The target was the exosporium leader peptide from Bacillales: MLDYKASVPSNTFGGTAAVSIPQIPNQLQVADLGVFLSELTPSAESNRVYLSADVGINSQLGSIFNNAVFFRIYRDGVEIFNTTVGLQNTPVLPAHDYNVTLSTIDEGVPFGFHVYQLTLQAAVANSNPALFTMAQVVGPVTFSGLAVGTT

The starting minibinder had this sequence: GENYLLQIDEVEDDKDDPNILKIKAIVYNSKQKEIETIYIELSKDPDDDDVKVEQDKDALKEVKVEKYPEYTSIEVIDKDGDTQTFKVKQLLN

Predicted structure:
């Protein structure tokens, strides 16, 4: 283990004020963390950072039935991971709370200090803001990184 | 697979035939770069399911649009054959 860091902006459901997930071109940063990969291994090629996150999201029925949230992780401002999570609301279930869990591995991480950022963005947008349906981050929010090197 | 973002940019009636709805949508890649503009024409008549779809730059392999009673389905198929479907609330009101 080269390093382990965790960011816990919120560890409870409803523990934060609700924050709207924006549409393009804006992103909502919900967490960050820094890891340090010491030059104790022969090569950075085997360096890995195991990343995991939990994000509590509220979604409500609006002008878009199948809203989706676009998750990104950046290392030092460079996107290293993205995924989308579909949020589906119906007239029978017009509001829904989701706890989204994701994990990924960043490989070949250079030695030294790195900052990882977790961001969210709406995957479907409307230029008329009255027609845009927003999901909101309501918590929990956790983000962790485990840096590992091998010989 | 690549993940895309869709923005509904304009929705308006056709100037010569108000039964035709014209939709302009913008497709962005995961890095928020605009890669294509899609022009869609739909009839407001629920019994007329004809759809016209054009790409401005032909950046996508195909764009499929279908109308349903409660939503419009927009399926984006990229040059690698990866697909993503967007279901947007009915644009015919």
């Amino acid at each position: 283990m080269l390093d382990y860091k965790a960011s816990v902006p919120s560890n409870t459901f409803g523990g934060t004020a609700a924050v709207s997930i924006p549409q393009i071109p804006n992103q909502l940063q919900v967490a960050d963390l820094g890891v340090f990969l010491s030059e104790l291994t022969p090569s950075a090629e085997s360096n890995r950072v195991y990343l995991s996150a939990d994000v509590g999201i509220n979604s409500q029925l609006g002008s878009i039935f199948n809203n989706a949230v676009f998750f990104r992780i950046y290392r030092d401002g460079v996107e290293i991971f993205n995924t989308t999570v579909g949020l589906q609301n119906t007239p029978v279930l017009p509001a829904h709370d989701y706890n989204v869990t994701l994990s990924t591995i960043d490989e070949g991480v250079p030695f030294g200090f790195h900052v990882y950022q977790l961001t969210l963005q709406a995957a479907v947008a409307n230029s008329n803001p009255a027609l845009f349906t927003m999901a909101q981050v309501v918590g929990p929010v956790t983000f962790s990184g485990l840096a590992v090197g091998t010989t | 697979g690549e993940n895309y973002l869709l923005q509904i940019d304009e929705v308006e009636d056709d100037k010569d035939d108000p039964n035709i709805l014209k939709i302009k949508a913008i497709v962005y890649n995961s890095k928020q770069k605009e890669i294509e503009t899609i022009y869609i024409e739909l009839s407001k008549d629920p019994d007329d399911d004809d759809v016209k779809v054009e790409q401005d730059k032909d950046a996508l392999k195909e764009v499929k649009v279908e109308k349903y009673p409660e939503y419009t389905s927009i399926e984006v198929i990229d040059k690698d054959g990866d697909t993503q479907t967007f279901k947007v609330k009915q644009l015919l009101n």

Every structure and outcome here came from computation, and none from measurement.

## Round 1

With L6V+S30E+Q32G, the binder was predicted to bind far less tightly than the starting design, our first baseline. Binder S30 had rested against target F70, while binder Q32 touched target I24 and hydrogen-bonded to Q121. Glycine has no side chain for either of Q32's jobs, which may have mattered, but the variant could not be placed reliably. The baseline stayed.

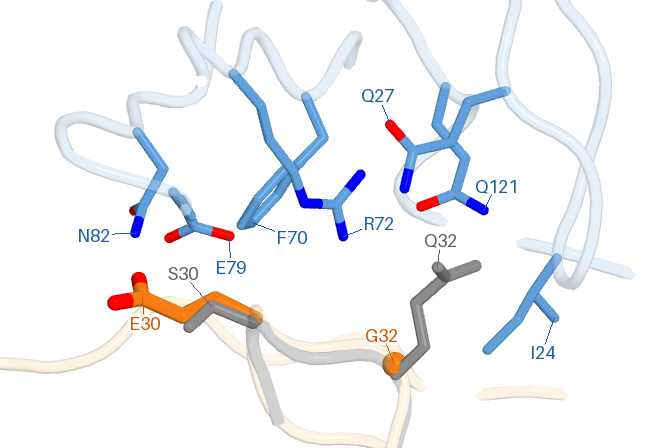
Q32G and S30E overlaid on the earlier pose, with old side chains gray, new ones orange, and target residues including I24, F70 and Q121 blue. In every panel, a dashed line is a polar contact in that particular model; the text counts only contacts that most of the models share.

## Round 2

Modelling Q32S+Y71E+K89L against the target placed it far below the baseline, with no dependable pose, and it was dropped. Binder Y71 had lain against target F65, and binder K89 against target S63. Glutamate is a poor partner for a phenyl ring, and serine at binder position 32 may have been too short to reach target Q121.

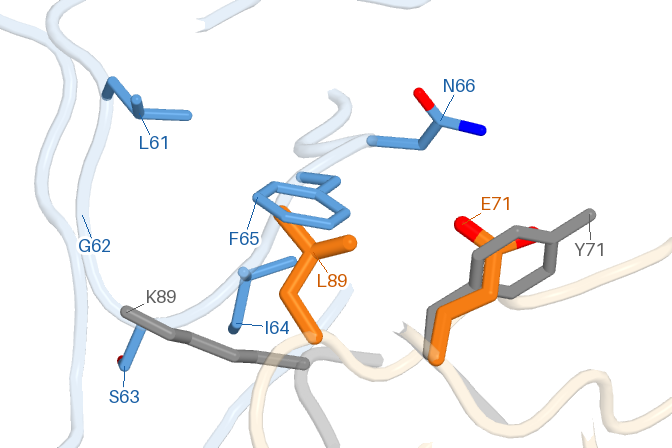
K89L and Y71E on the earlier pose, near target S63, I64 and F65.

## Round 3

Carrying L5W+L6I+K89Q, the binder was greatly impaired in predicted binding, so the baseline held. Binder L5 had nestled among target F70, Q121 and A123, while binder L6 paired its backbone with target A123 and A125. A bulky tryptophan could have pushed those strands apart, although no trustworthy structure emerged to show it.

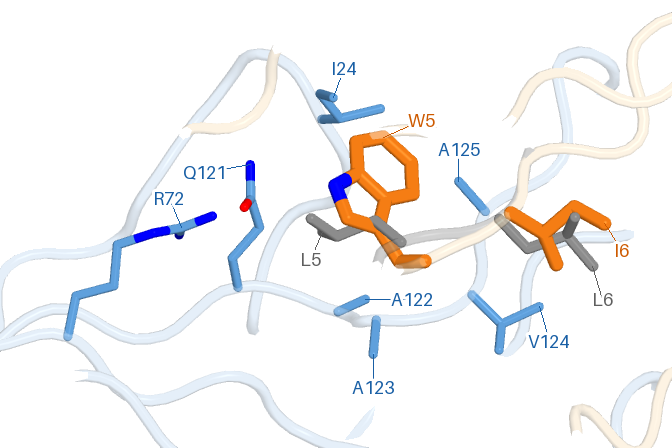
L5W and L6I on the earlier pose, beside target Q121 through A125.

## Round 4

N3K+I8N+E70W was worth a look because it sharply impaired predicted binding. Binder N3 had hydrogen-bonded to target N82, binder I8 had paired with the backbone of target A125 and S127, and binder E70 had touched target F65. The new contacts were uncertain. Asparagine favors strands less than isoleucine does, so the pairing may have frayed. None of the three was kept.

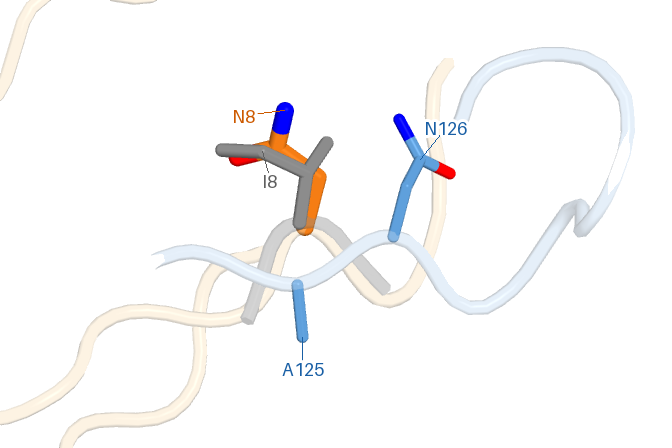
I8N on the earlier pose, with target A125 and N126.

## Round 5

Q7L+I77T+K87F left the design a stronger predicted binder. Binder Q7 had contacted target A125, and leucine reached both A125 and N126, plausibly covering that strand with more nonpolar surface. Binder position 77 had no lasting target contact before or after. Binder F87 only grazed target F65 and N66, where lysine had leaned on N66, and binder N3 lost its contact with target T84.

The leucine offered the simplest explanation, but its effect was not isolated. All three replacements entered the baseline.

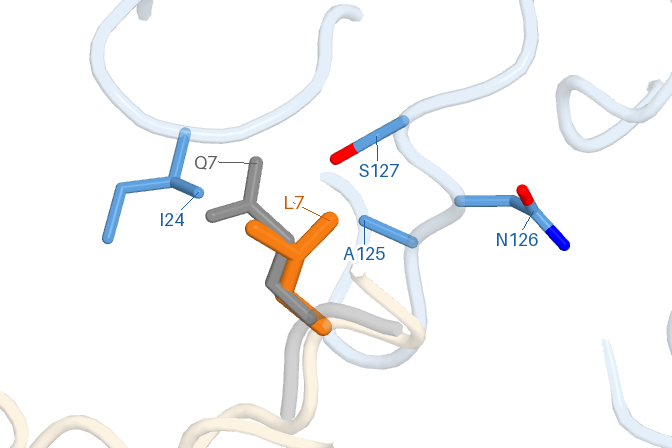
Q7L with target I24, A125, N126 and S127.

## Round 6

With N3D+L5V+L6M+L7V, the modelled binder appeared to hold far less tightly than the new baseline, and it was set aside. Binder L5 had reached target F70, Q121 and A123, and binder L7 had covered target A125 and N126. Valine suits a strand but is shorter than leucine, so it may have left gaps. Without a credible pose, that remained a guess.

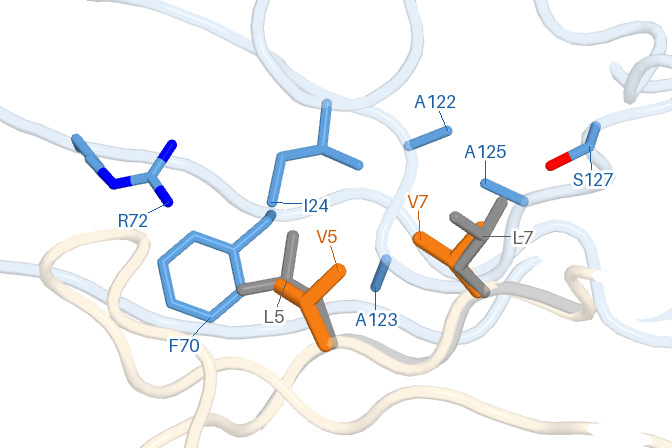
L5V and L7V on the earlier pose, near target F70, A123 and A125.

## Round 7

The calculation put L5W+D9S+F86V far below the baseline, which stood. Binder D9 had hydrogen-bonded to target S127, and binder F86 had pressed against target V124. Both side chains shrank, perhaps out of reach, while tryptophan again risked crowding binder position 5. No clear binding arrangement emerged.

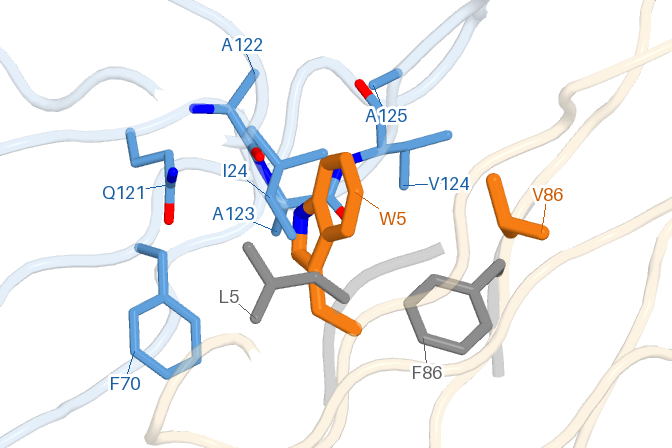
L5W and F86V on the earlier pose, with target F70, A123 and V124.

## Round 8

Carrying N3H+L6H+Y71L, the binder fell far short of the baseline in predicted binding and was discarded. Binder N3 had met target F70 and N82, and binder Y71 had met target F65. Histidine may have missed asparagine's hydrogen bond, and leucine offered no aromatic ring. Binder L6 had bonded through its backbone, so with the new pose uncertain, the contacts did not explain that replacement's part.

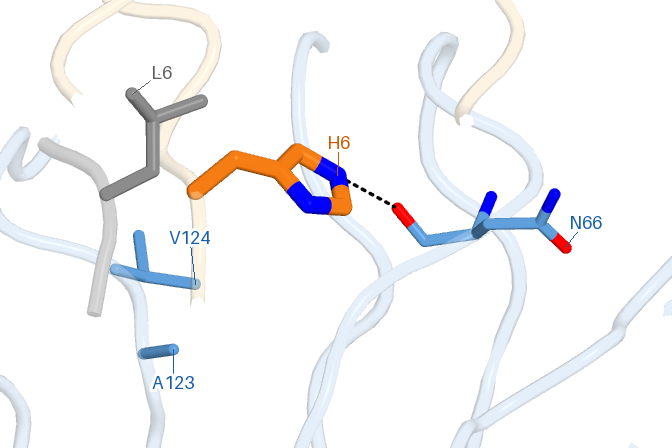
L6H with target N66, A123 and V124.

## Round 9

N3H+L5E+Q84N+F87Q deserved a look because it greatly weakened computed binding. Binder Q84 had only brushed target T84, and binder F87 was similarly peripheral. A likelier cause was glutamate at binder position 5, which would put a charge against nonpolar target F70 and A123. The variant had no convincing pose, and the baseline was retained.

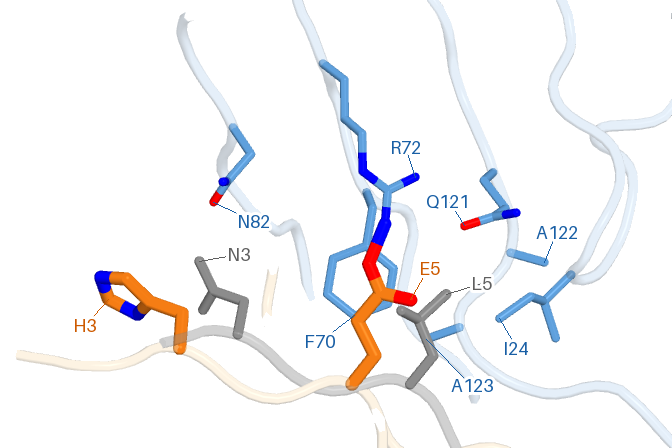
L5E and N3H with target F70, R72, N82 and A123.

## Round 10

Y4V+L7P+F87Y made for a much weaker predicted binder and was not carried forward. Binder Y4 and F87 had made only glancing contacts, but binder L7 sat between two residues paired with the target's backbone. Proline lacks an amide hydrogen and restricts the chain, so it probably distorted that strand, though the resulting contacts could not be established.

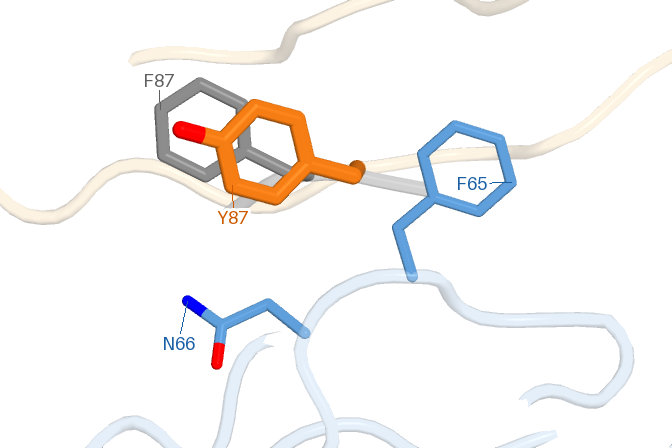
F87Y on the earlier pose, beside target F65 and N66.

## Round 11

With I8F+D9S+Y28F+Q32G, the binder was expected to bind far less tightly, and the baseline remained. Binder I8 had sat against target N126, while binder Y28 and Q32 shared target I24. Phenylalanine may have been too large at binder position 8, and glycine again removed the side chain that bonded to target Q121. The model offered no reliable placement to distinguish these possibilities.

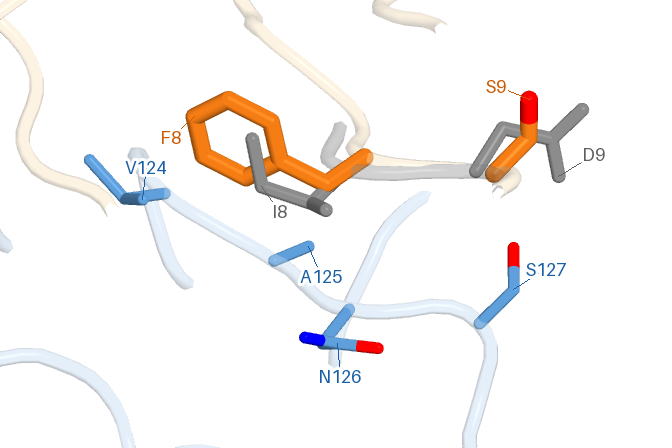
I8F and D9S on the earlier pose, along target V124 through S127.

## Round 12

Modelling placed Y28L+Q32E+D49T+Y68E above the baseline. Binder L28 still met target I24, a natural pairing of aliphatic side chains. Binder E32, with much the same reach as glutamine, kept both the contact with target I24 and the hydrogen bond to Q121. Binder positions 49 and 68 had no persistent target contact in either form.

Elsewhere, binder L7 gained a contact with target I24, and binder E70 lost its contact with target F65. A closer fit around I24 may have helped, but no single replacement could take the credit. All four joined the baseline.

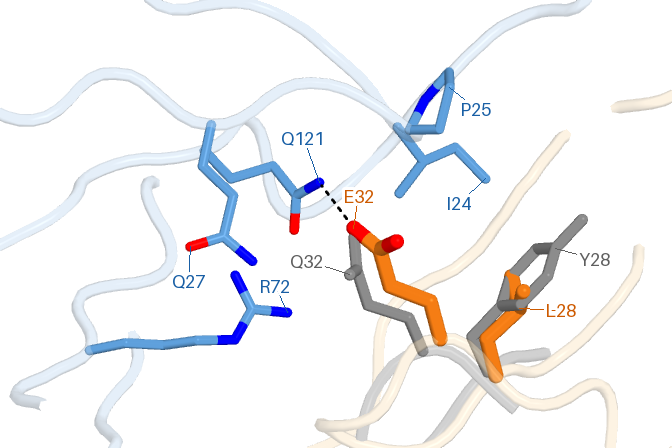
Q32E and Y28L with target I24, P25, R72 and Q121.

## Round 13

Carrying I8T+F87Y+K89T, the binder was severely impaired in predicted binding relative to that baseline, and it adopted a different pose. Binder I8 had paired with target A125 and S127, whereas T8 held no stable contact. Binder Y87 now lay against target G34, F113 and V115. Binder position 89 moved from target S63 and I64 to D76 and V115, with hydrogen bonds to G77 and Q117. These new contacts apparently did not make up for the old ones, and the variant was dropped.

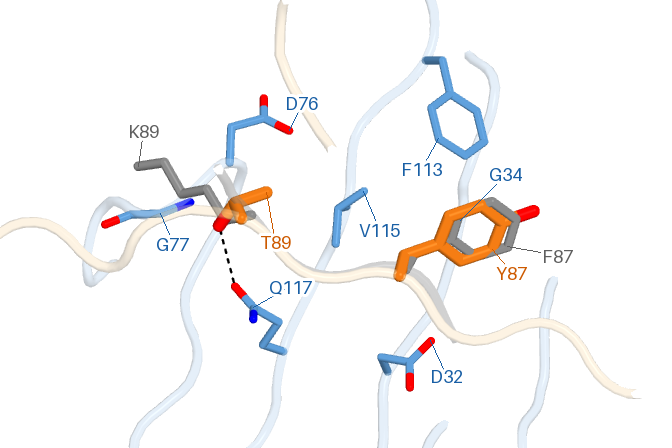
K89T and F87Y, with the old binder overlaid on the new pose, near target D76, F113, V115 and Q117.

## Round 14

Y4V+L5Y+K89M was notable for a large loss of predicted binding, so the baseline stayed. Tyrosine, like tryptophan, may have overfilled the space binder L5 occupied beside target F70 and A123. Methionine also removed the charge of binder K89, which had rested on target S63 and I64. Where this variant would sit was unclear.

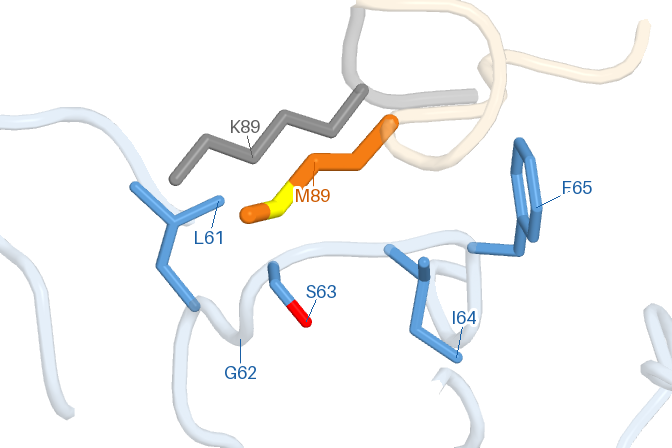
K89M on the earlier pose, beside target L61 through F65.

## Round 15

N3Y+L5S+F86S+F87E left the design a far weaker predicted binder, with no settled pose, and it was passed over. Binder N3 had hydrogen-bonded to both the backbone and side chain of target N82, which tyrosine could hardly copy. The two serines also stripped away nonpolar surface that had covered target F70, A123 and V124, a plausible further cost.

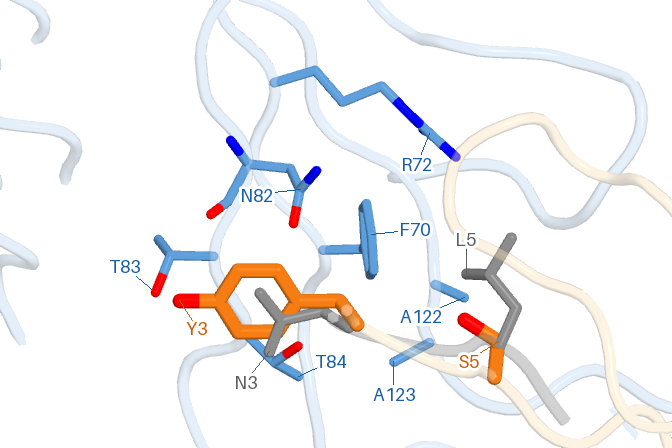
L5S and N3Y on the earlier pose, with target F70, N82 and A123.

## Round 16

With T37V+D48N+T72L, the binder was predicted to bind more tightly than the baseline, and all three replacements were kept. None of these binder positions touched the target consistently, before or after, so their contacts did not explain the gain. Positions 37 and 72 lay in strands and 48 in a loop, and an effect through the binder's own fold was one possibility.

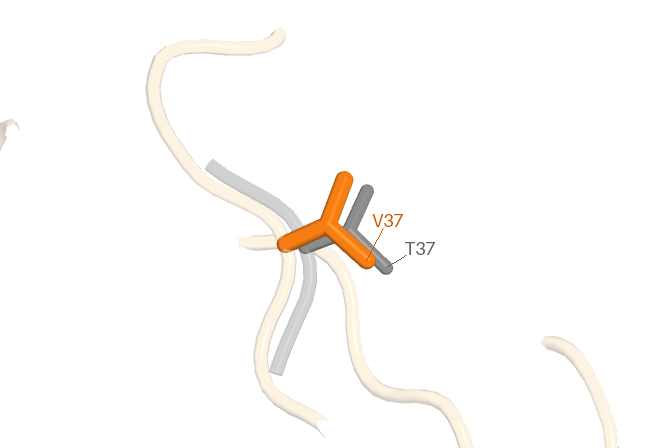
T37V, with no target residue close enough to be drawn.

## The design and its lessons

The best design overall came from round 16, combining Q7L+I77T+K87F, Y28L+Q32E+D49T+Y68E and T37V+D48N+T72L. Its predicted binding was far better than the starting design's, and its interface was modelled with confidence.

Its sequence was: GENYLLLIDEVEDDKDDPNILKIKAIVLNSKEKEIEVIYIELSKDPDNTDVKVEQDKDALKEVKVEKEPEYLSIEVTDKDGDTQTFFVKQLLN

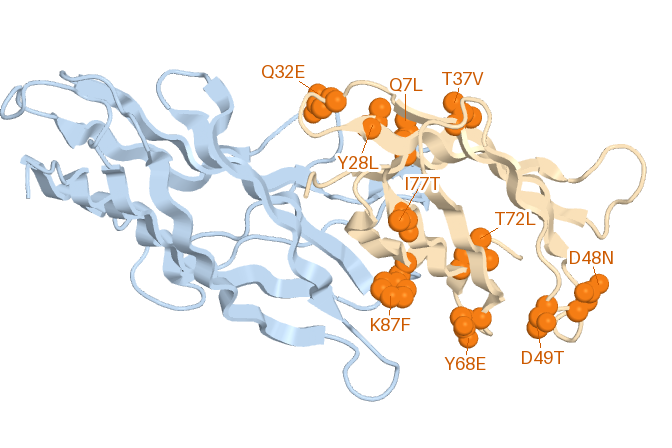
The whole final complex, with the target pale blue, the binder pale orange, and side chains that differ from the start as orange spheres.

So what did this target want? The predictions favored an intact binder strand, with L6 and I8 pairing along the backbone of target A123, A125 and S127. Around it they favored nonpolar binder side chains: L5 on target F70 and A123, L7 on target A125 and N126, L28 on target I24, and F86 on target V124.

At the edges, they favored polar groups of suitable reach. Binder N3 bonded to target N82, D9 to target S127, S30 to target E79 and through its backbone to R72, and E32 to target Q121. The long side chain of binder K89 lay against target I64.

The predictions disfavored every variant that made binder position 5 larger, smaller or charged, put proline in the pairing strand, shortened position 32, or replaced N3, L6, I8, D9, S30, F86 or K89. Because replacements always came in groups, those were warnings about combinations, and the cost of each one alone remained an inference.